Student: What is the target?

Tutor: Sporulation initiation phosphotransferase F from Bacilli, part of the phosphate relay that starts spore formation.

Student: Here is the target sequence: MKGKVLIVDDQFGIRILLNEVLQKEGYDTYQAANGVHALEIVTKYSPDLVLLDMKIPGMDGIEILKRMKVIDPDIRVIIMTAYGELDMIQEAKELGALTHFAKPFDIDDIRAAVKKYIPISTN

And the starting minibinder: SLSEEEVFYVMPFVREKIKNDRDADKVKFYIFSYGSAGEAALDQARKAVREIFKNGDKKAEQEVLQLIEEAKKAYDQ

Where do they meet?

Tutor: Along the target's Q11 and the helix from F12 to E25, and on a loop and helix spanning K103 to R111. All structures and changes in binding here are computed, not measured.

Student: The starting design is our parent sequence. Binder R22 pairs with target E25 and lies against R111; binder Y30 rests on target P104, F105 and D106. Are R to F at position 22 and Y to W at position 30 beneficial?

Tutor: No, they are predicted to be very detrimental. No reliable pose emerges. Lost charge or added bulk could be responsible.

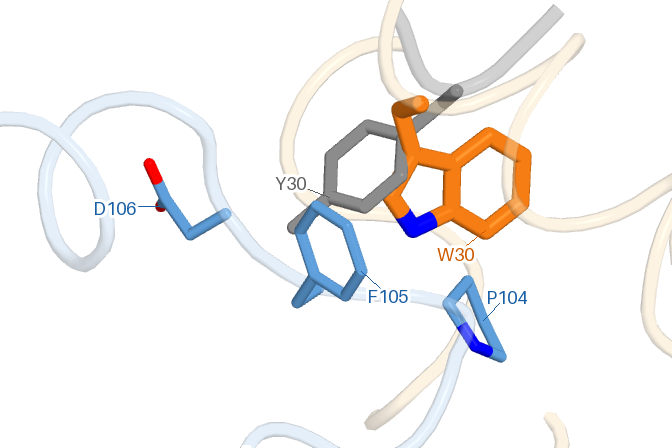
Y to W at position 30 near target P104, F105 and D106, with the old side chain gray, the new orange and target residues blue. These views use one predicted model apiece and draw its polar contacts as dashes; the discussion ignores those that don't recur across predictions.

Student: Binder D25 touches target V21 and pairs with K24 and R111. How do R to D at position 22 and D to L at position 25 affect the favourability of binding?

Tutor: The predicted favourability falls sharply. D22 takes over those salt bridges and L25 keeps V21, but the pairing with target E25 and packing on D106 disappear. Relocating the acid apparently cannot compensate.

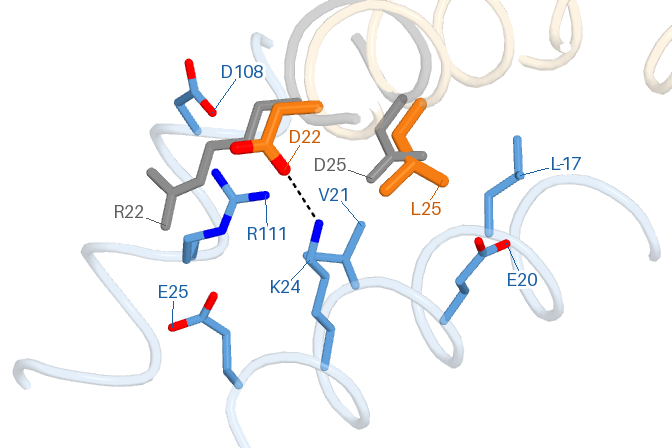
R to D at position 22 and D to L at position 25, near target V21, K24, E25 and R111.

Student: Binder F29 sits among target I14, L17, L18, F105 and I107; binder F32 covers G13, I14 and L17. Do F to V at position 29 and F to W at position 32 undermine the parent sequence?

Tutor: Yes, badly, by prediction. The pose is uncertain; valine may underfill that hydrophobic pocket.

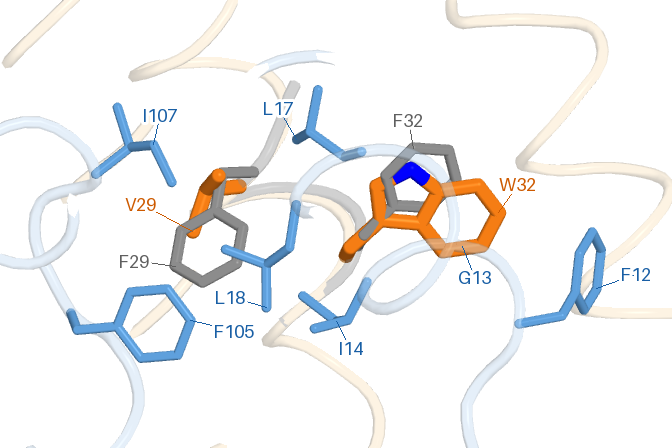
F to V at position 29 and F to W at position 32, near target I14, L17 and F105.

Student: Binder A37 and A40 touch target P104, and A37 also K103. Do A to P at position 37 and A to L at position 40 help?

Tutor: No, predicted binding is far weaker. Those contacts survive and the binder's first helix gains packing, but hydrogen bonds to target Q11 vanish. Proline or the larger leucine may shift the helices.

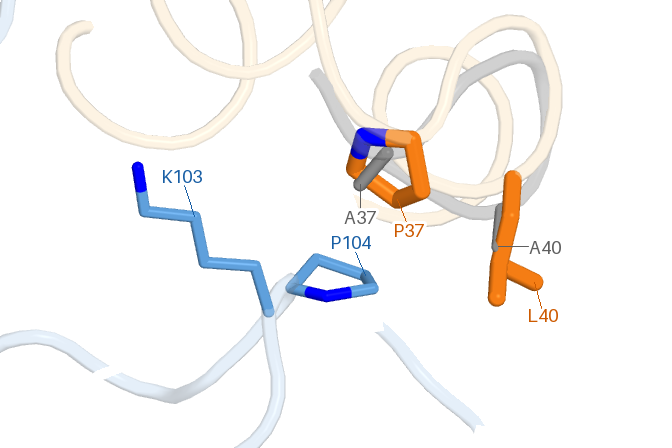
A to P at position 37 and A to L at position 40, near target K103 and P104.

Student: Binder K26 forms salt bridges with target D106 and D108. What do D to M at position 25 and K to Y at position 26 do to affinity?

Tutor: Computed affinity drops steeply. Both reach target I107, and Y26 hydrogen-bonds to the aspartates, probably a poor substitute for the salt bridges both positions lose.

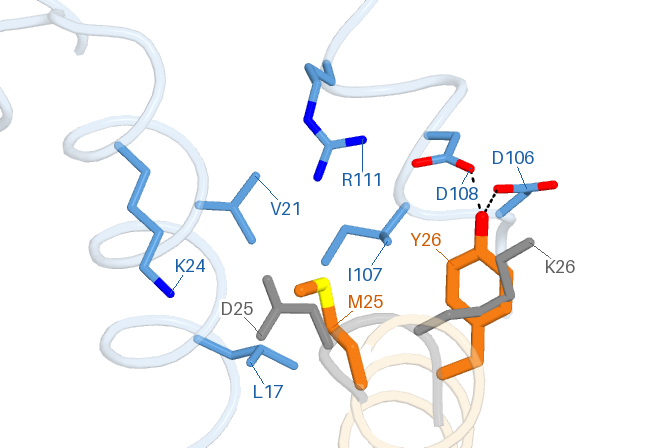
D to M at position 25 and K to Y at position 26, near target V21, D106, I107 and D108.

Student: Binder E4 only grazes target F12. Do E to D at position 4 and F to D at position 29, in the pocket, set the design back?

Tutor: Yes, severely, in the prediction, with no dependable pose. Burying a charge among hydrophobic residues is the likely cost.

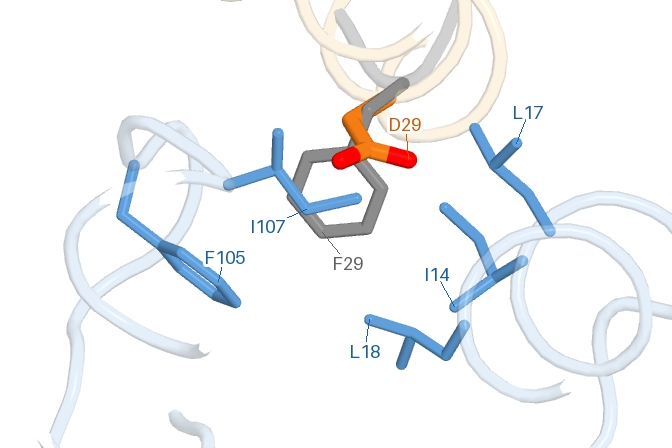
F to D at position 29, overlaid on the parent's pose, near target I14, L17, L18, F105 and I107.

Student: Are K to I at position 26, by the target's aspartates, and F to Y at position 29, in the pocket, useful?

Tutor: No, they are predicted to do great harm, and placement is uncertain. Isoleucine cannot form salt bridges, and tyrosine may bury a hydroxyl.

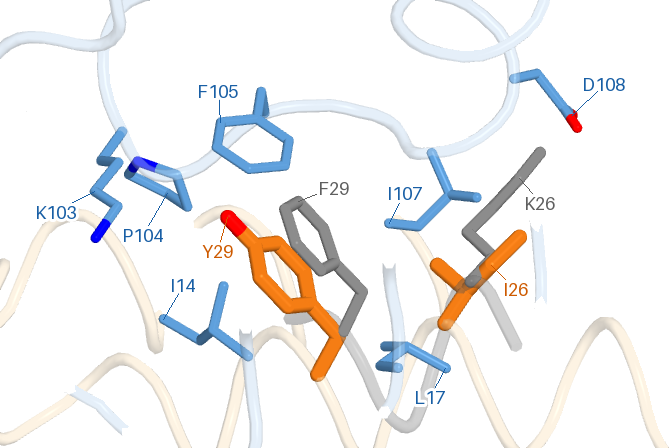
K to I at position 26 and F to Y at position 29, near target L17, F105, I107 and D108.

Student: How does binding respond to E to I at position 4, beside target F12, and R to W at position 22, beside target E25?

Tutor: It is expected to weaken greatly. No pose is trustworthy, though losing the arginine's charge is again a suspect.

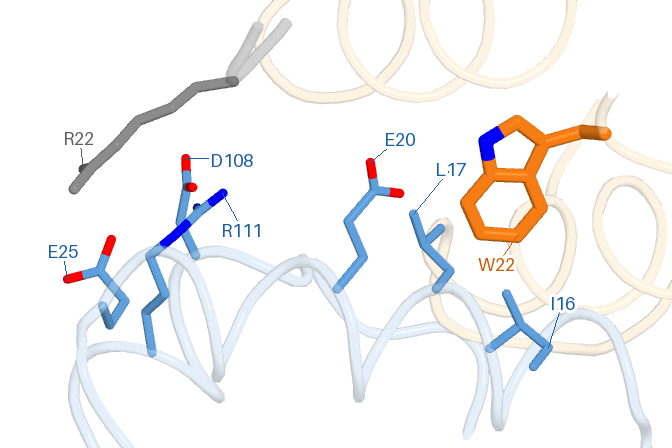
R to W at position 22, overlaid on the parent's pose, near target E25 and R111.

Student: Do D to W at position 25, facing target K24 and R111, and F to D at position 29, in the pocket, compromise the interface?

Tutor: Yes, heavily, as modelled. No convincing complex forms, perhaps because each site gets the chemistry suited to the other.

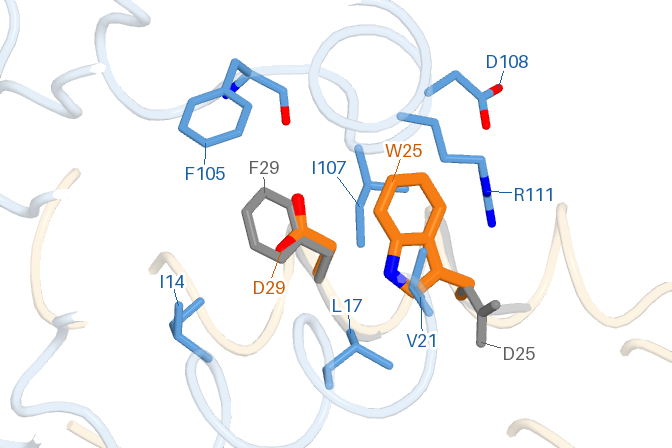
D to W at position 25 and F to D at position 29, overlaid on the parent's pose, near target V21, F105 and R111.

Student: Are K to M at position 26, by target D106, and F to R at position 32, over target I14, an advantage?

Tutor: No, a large predicted disadvantage, without a settled pose. Charge leaves an acidic patch and arrives on a nonpolar one, and either could hurt.

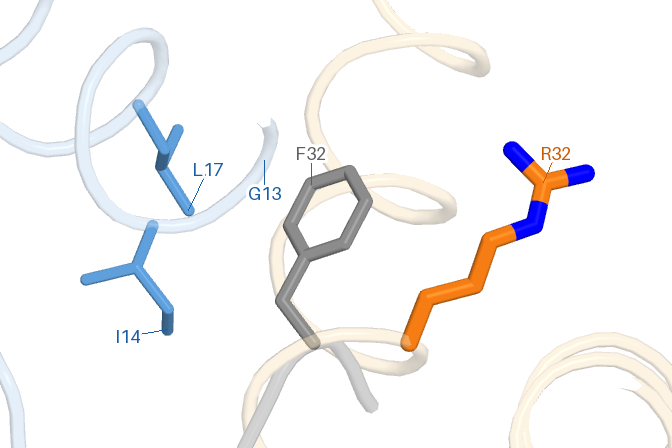
F to R at position 32, overlaid on the parent's pose, near target G13, I14 and L17.

Student: Where does affinity go with R to Y at position 22, by target E25, and A to G at position 40, on target P104?

Tutor: Far down, by prediction, and the pose is unresolved. Tyrosine forfeits the salt bridge, while glycine may loosen the helix.

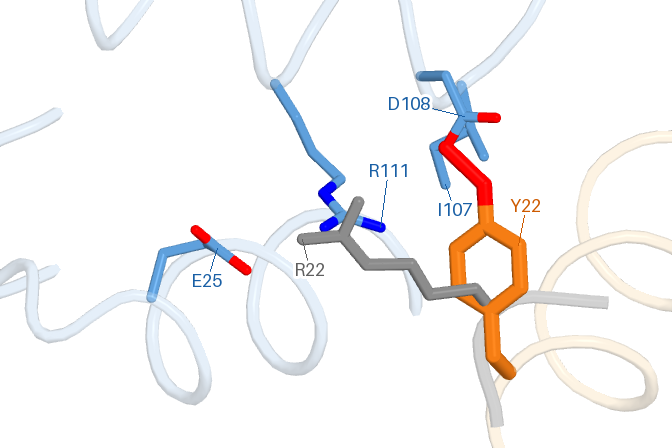
R to Y at position 22, near target E25, D108 and R111.

Student: Binder F8 leans on target F12. Do F to L at position 8 and K to E at position 26, by the aspartates, erode binding?

Tutor: Yes, predicted binding suffers greatly. There is no firm pose, but target D106 and D108 would plausibly repel glutamate.

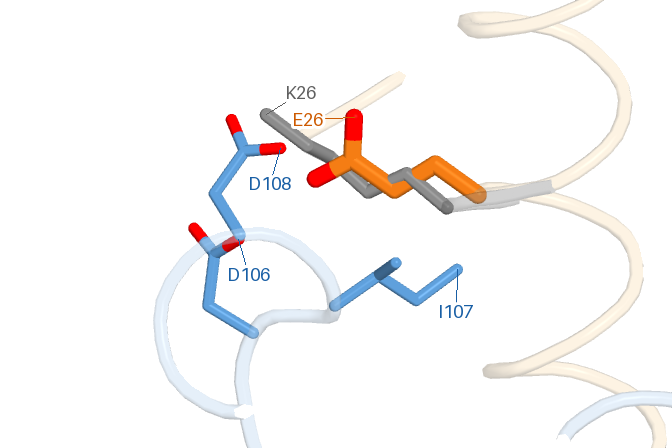
K to E at position 26, near target D106, I107 and D108.

Student: Are E to D at position 4, near target F12, and F to H at position 32, over G13, I14 and L17, beneficial?

Tutor: No, they are predicted to be about neutral, and the parent sequence stays. D4 hydrogen-bonds to the target backbone at F12 and G13. H32 keeps G13 and I14 but loses L17, so gain and loss may cancel.

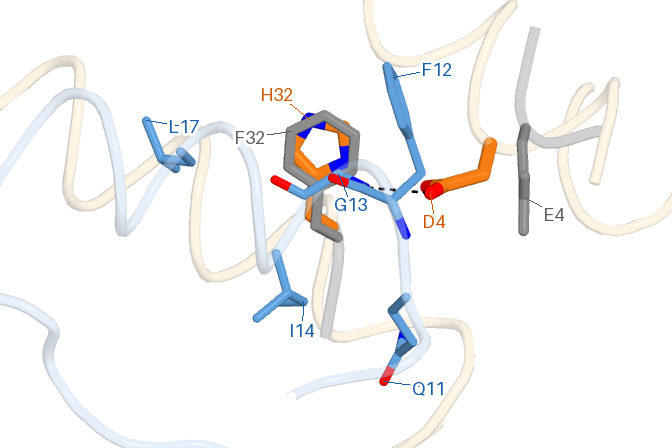
E to D at position 4 and F to H at position 32, near target F12, G13, I14 and L17.

Student: Binder G35 hardly reaches target Q11. How do K to R at position 26, paired with the aspartates, and G to E at position 35 affect favourability?

Tutor: It rises greatly in the prediction, making this variant the parent sequence. R26 keeps both salt bridges and E35 packs against Q11. Binder V7 gains target F12 and G13, and binder M11 gains L17. Arginine may suit the acids better, or replacing glycine may steady the helix; we cannot separate them.

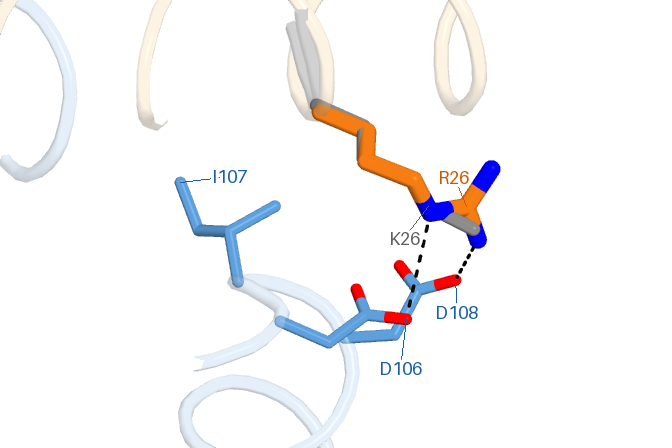
K to R at position 26, near target D106, I107 and D108.

Student: Do F to M at position 8, on target F12, and F to Y at position 29, in the pocket, undermine this new parent?

Tutor: Yes, the predicted loss is large. M8 still meets F12, but Y29 loses target L18, suggesting the hydroxyl fits poorly.

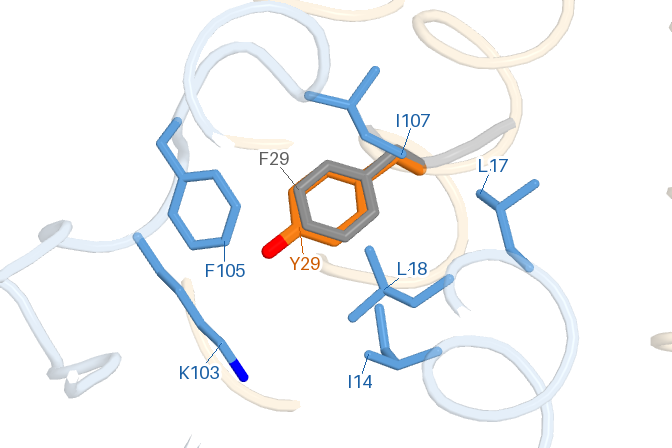
F to Y at position 29, near target I14, L17, L18, F105 and I107.

Student: Binder S36 began hydrogen-bonded to target Q11. Do R to H at position 26, by the aspartates, and S to W at position 36 help?

Tutor: No, modelled binding is much worse, with no credible pose. Histidine is mostly uncharged, and tryptophan may crowd the site.

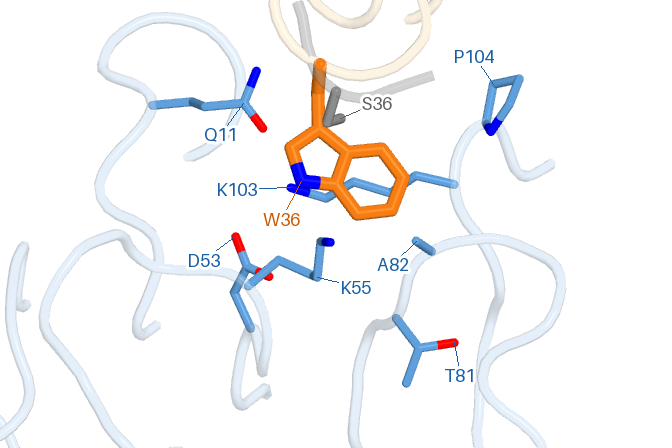
S to W at position 36, near target Q11, K103 and P104.

Student: What happens to affinity with D to E at position 25, facing target K24 and R111, and Y to F at position 30, on P104 and F105?

Tutor: Predicted affinity goes down. Both keep these partners, but binder V7 and M11 lose their packing. The local contacts don't explain that shift.

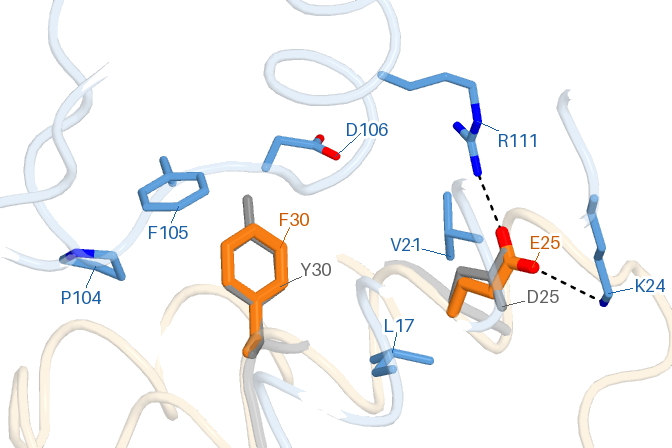
D to E at position 25 and Y to F at position 30, near target K24, P104, F105 and R111.

Student: Binder R15 has no steady partner, while binder K28 touches target L17 and pairs with E20. Do R to K at position 15 and K to L at position 28 undermine the parent?

Tutor: No, they are predicted to build on it, and are carried forward. K15 takes over E20, despite nearby target K24; L28 rests on L17, and binder M11 adds target I16. The pair seems to improve hydrophobic packing while preserving a salt bridge.

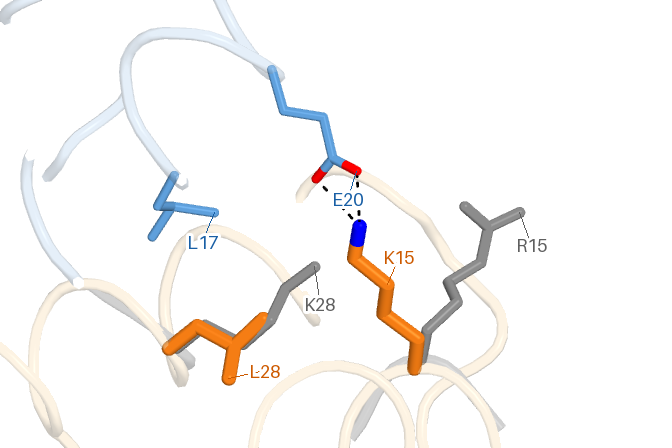
R to K at position 15 and K to L at position 28, near target L17 and E20.

Student: Binder A41 just brushes target P104. Are F to I at position 29, in the pocket, and A to N at position 41 beneficial?

Tutor: No, they are predicted to be very detrimental. N41 packs on P104, but I29 misses target L18, and binder R26 loses its salt bridge to D106. Isoleucine may be too short.

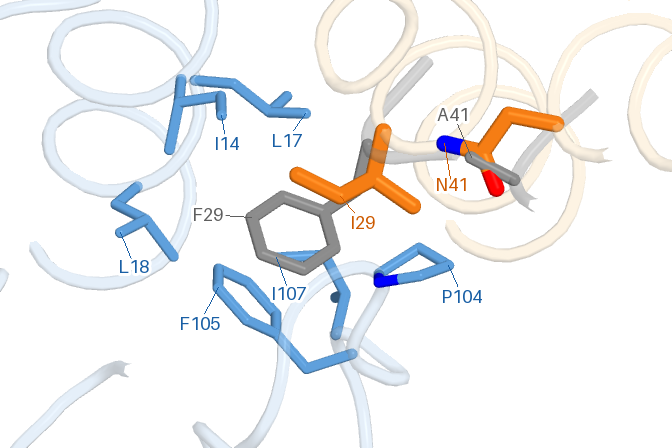
F to I at position 29 and A to N at position 41, near target L18, P104 and F105.

Student: Which design is best overall?

Tutor: The one carrying K15, R26, L28 and E35, predicted to bind far better than the start, with a confidently modelled interface: SLSEEEVFYVMPFVKEKIKNDRDADRVLFYIFSYESAGEAALDQARKAVREIFKNGDKKAEQEVLQLIEEAKKAYDQ

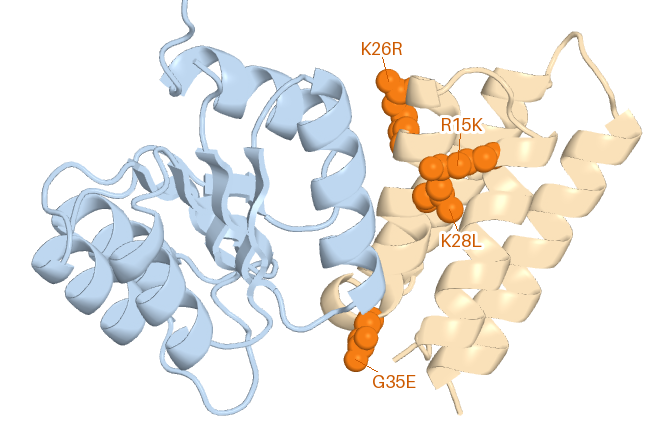
The final complex, with the target pale blue, the binder pale orange and the changed side chains as orange spheres.

Student: What does this target want?

Tutor: Mutations came in pairs, so individual roles are inferred. The predictions favor phenylalanine at binder position 29, filling the pocket of target I14, L17, L18, F105 and I107. Around it they favor rings at binder positions 30 and 32, leucine at 28, and nonpolar residues at 7, 8 and 11 against the target's first helix.

At the rim they favor matched charges: binder R26 for target D106 and D108, binder R22 for target E25, binder D25 for target R111, and binder K15 for target E20. Binder E35 suits target Q11, and alanines at binder positions 37 and 40 suit target P104. They disfavor smaller or more polar residues at 29, removing or reversing the charges at 22, 25 and 26, and added bulk at 36 or 40.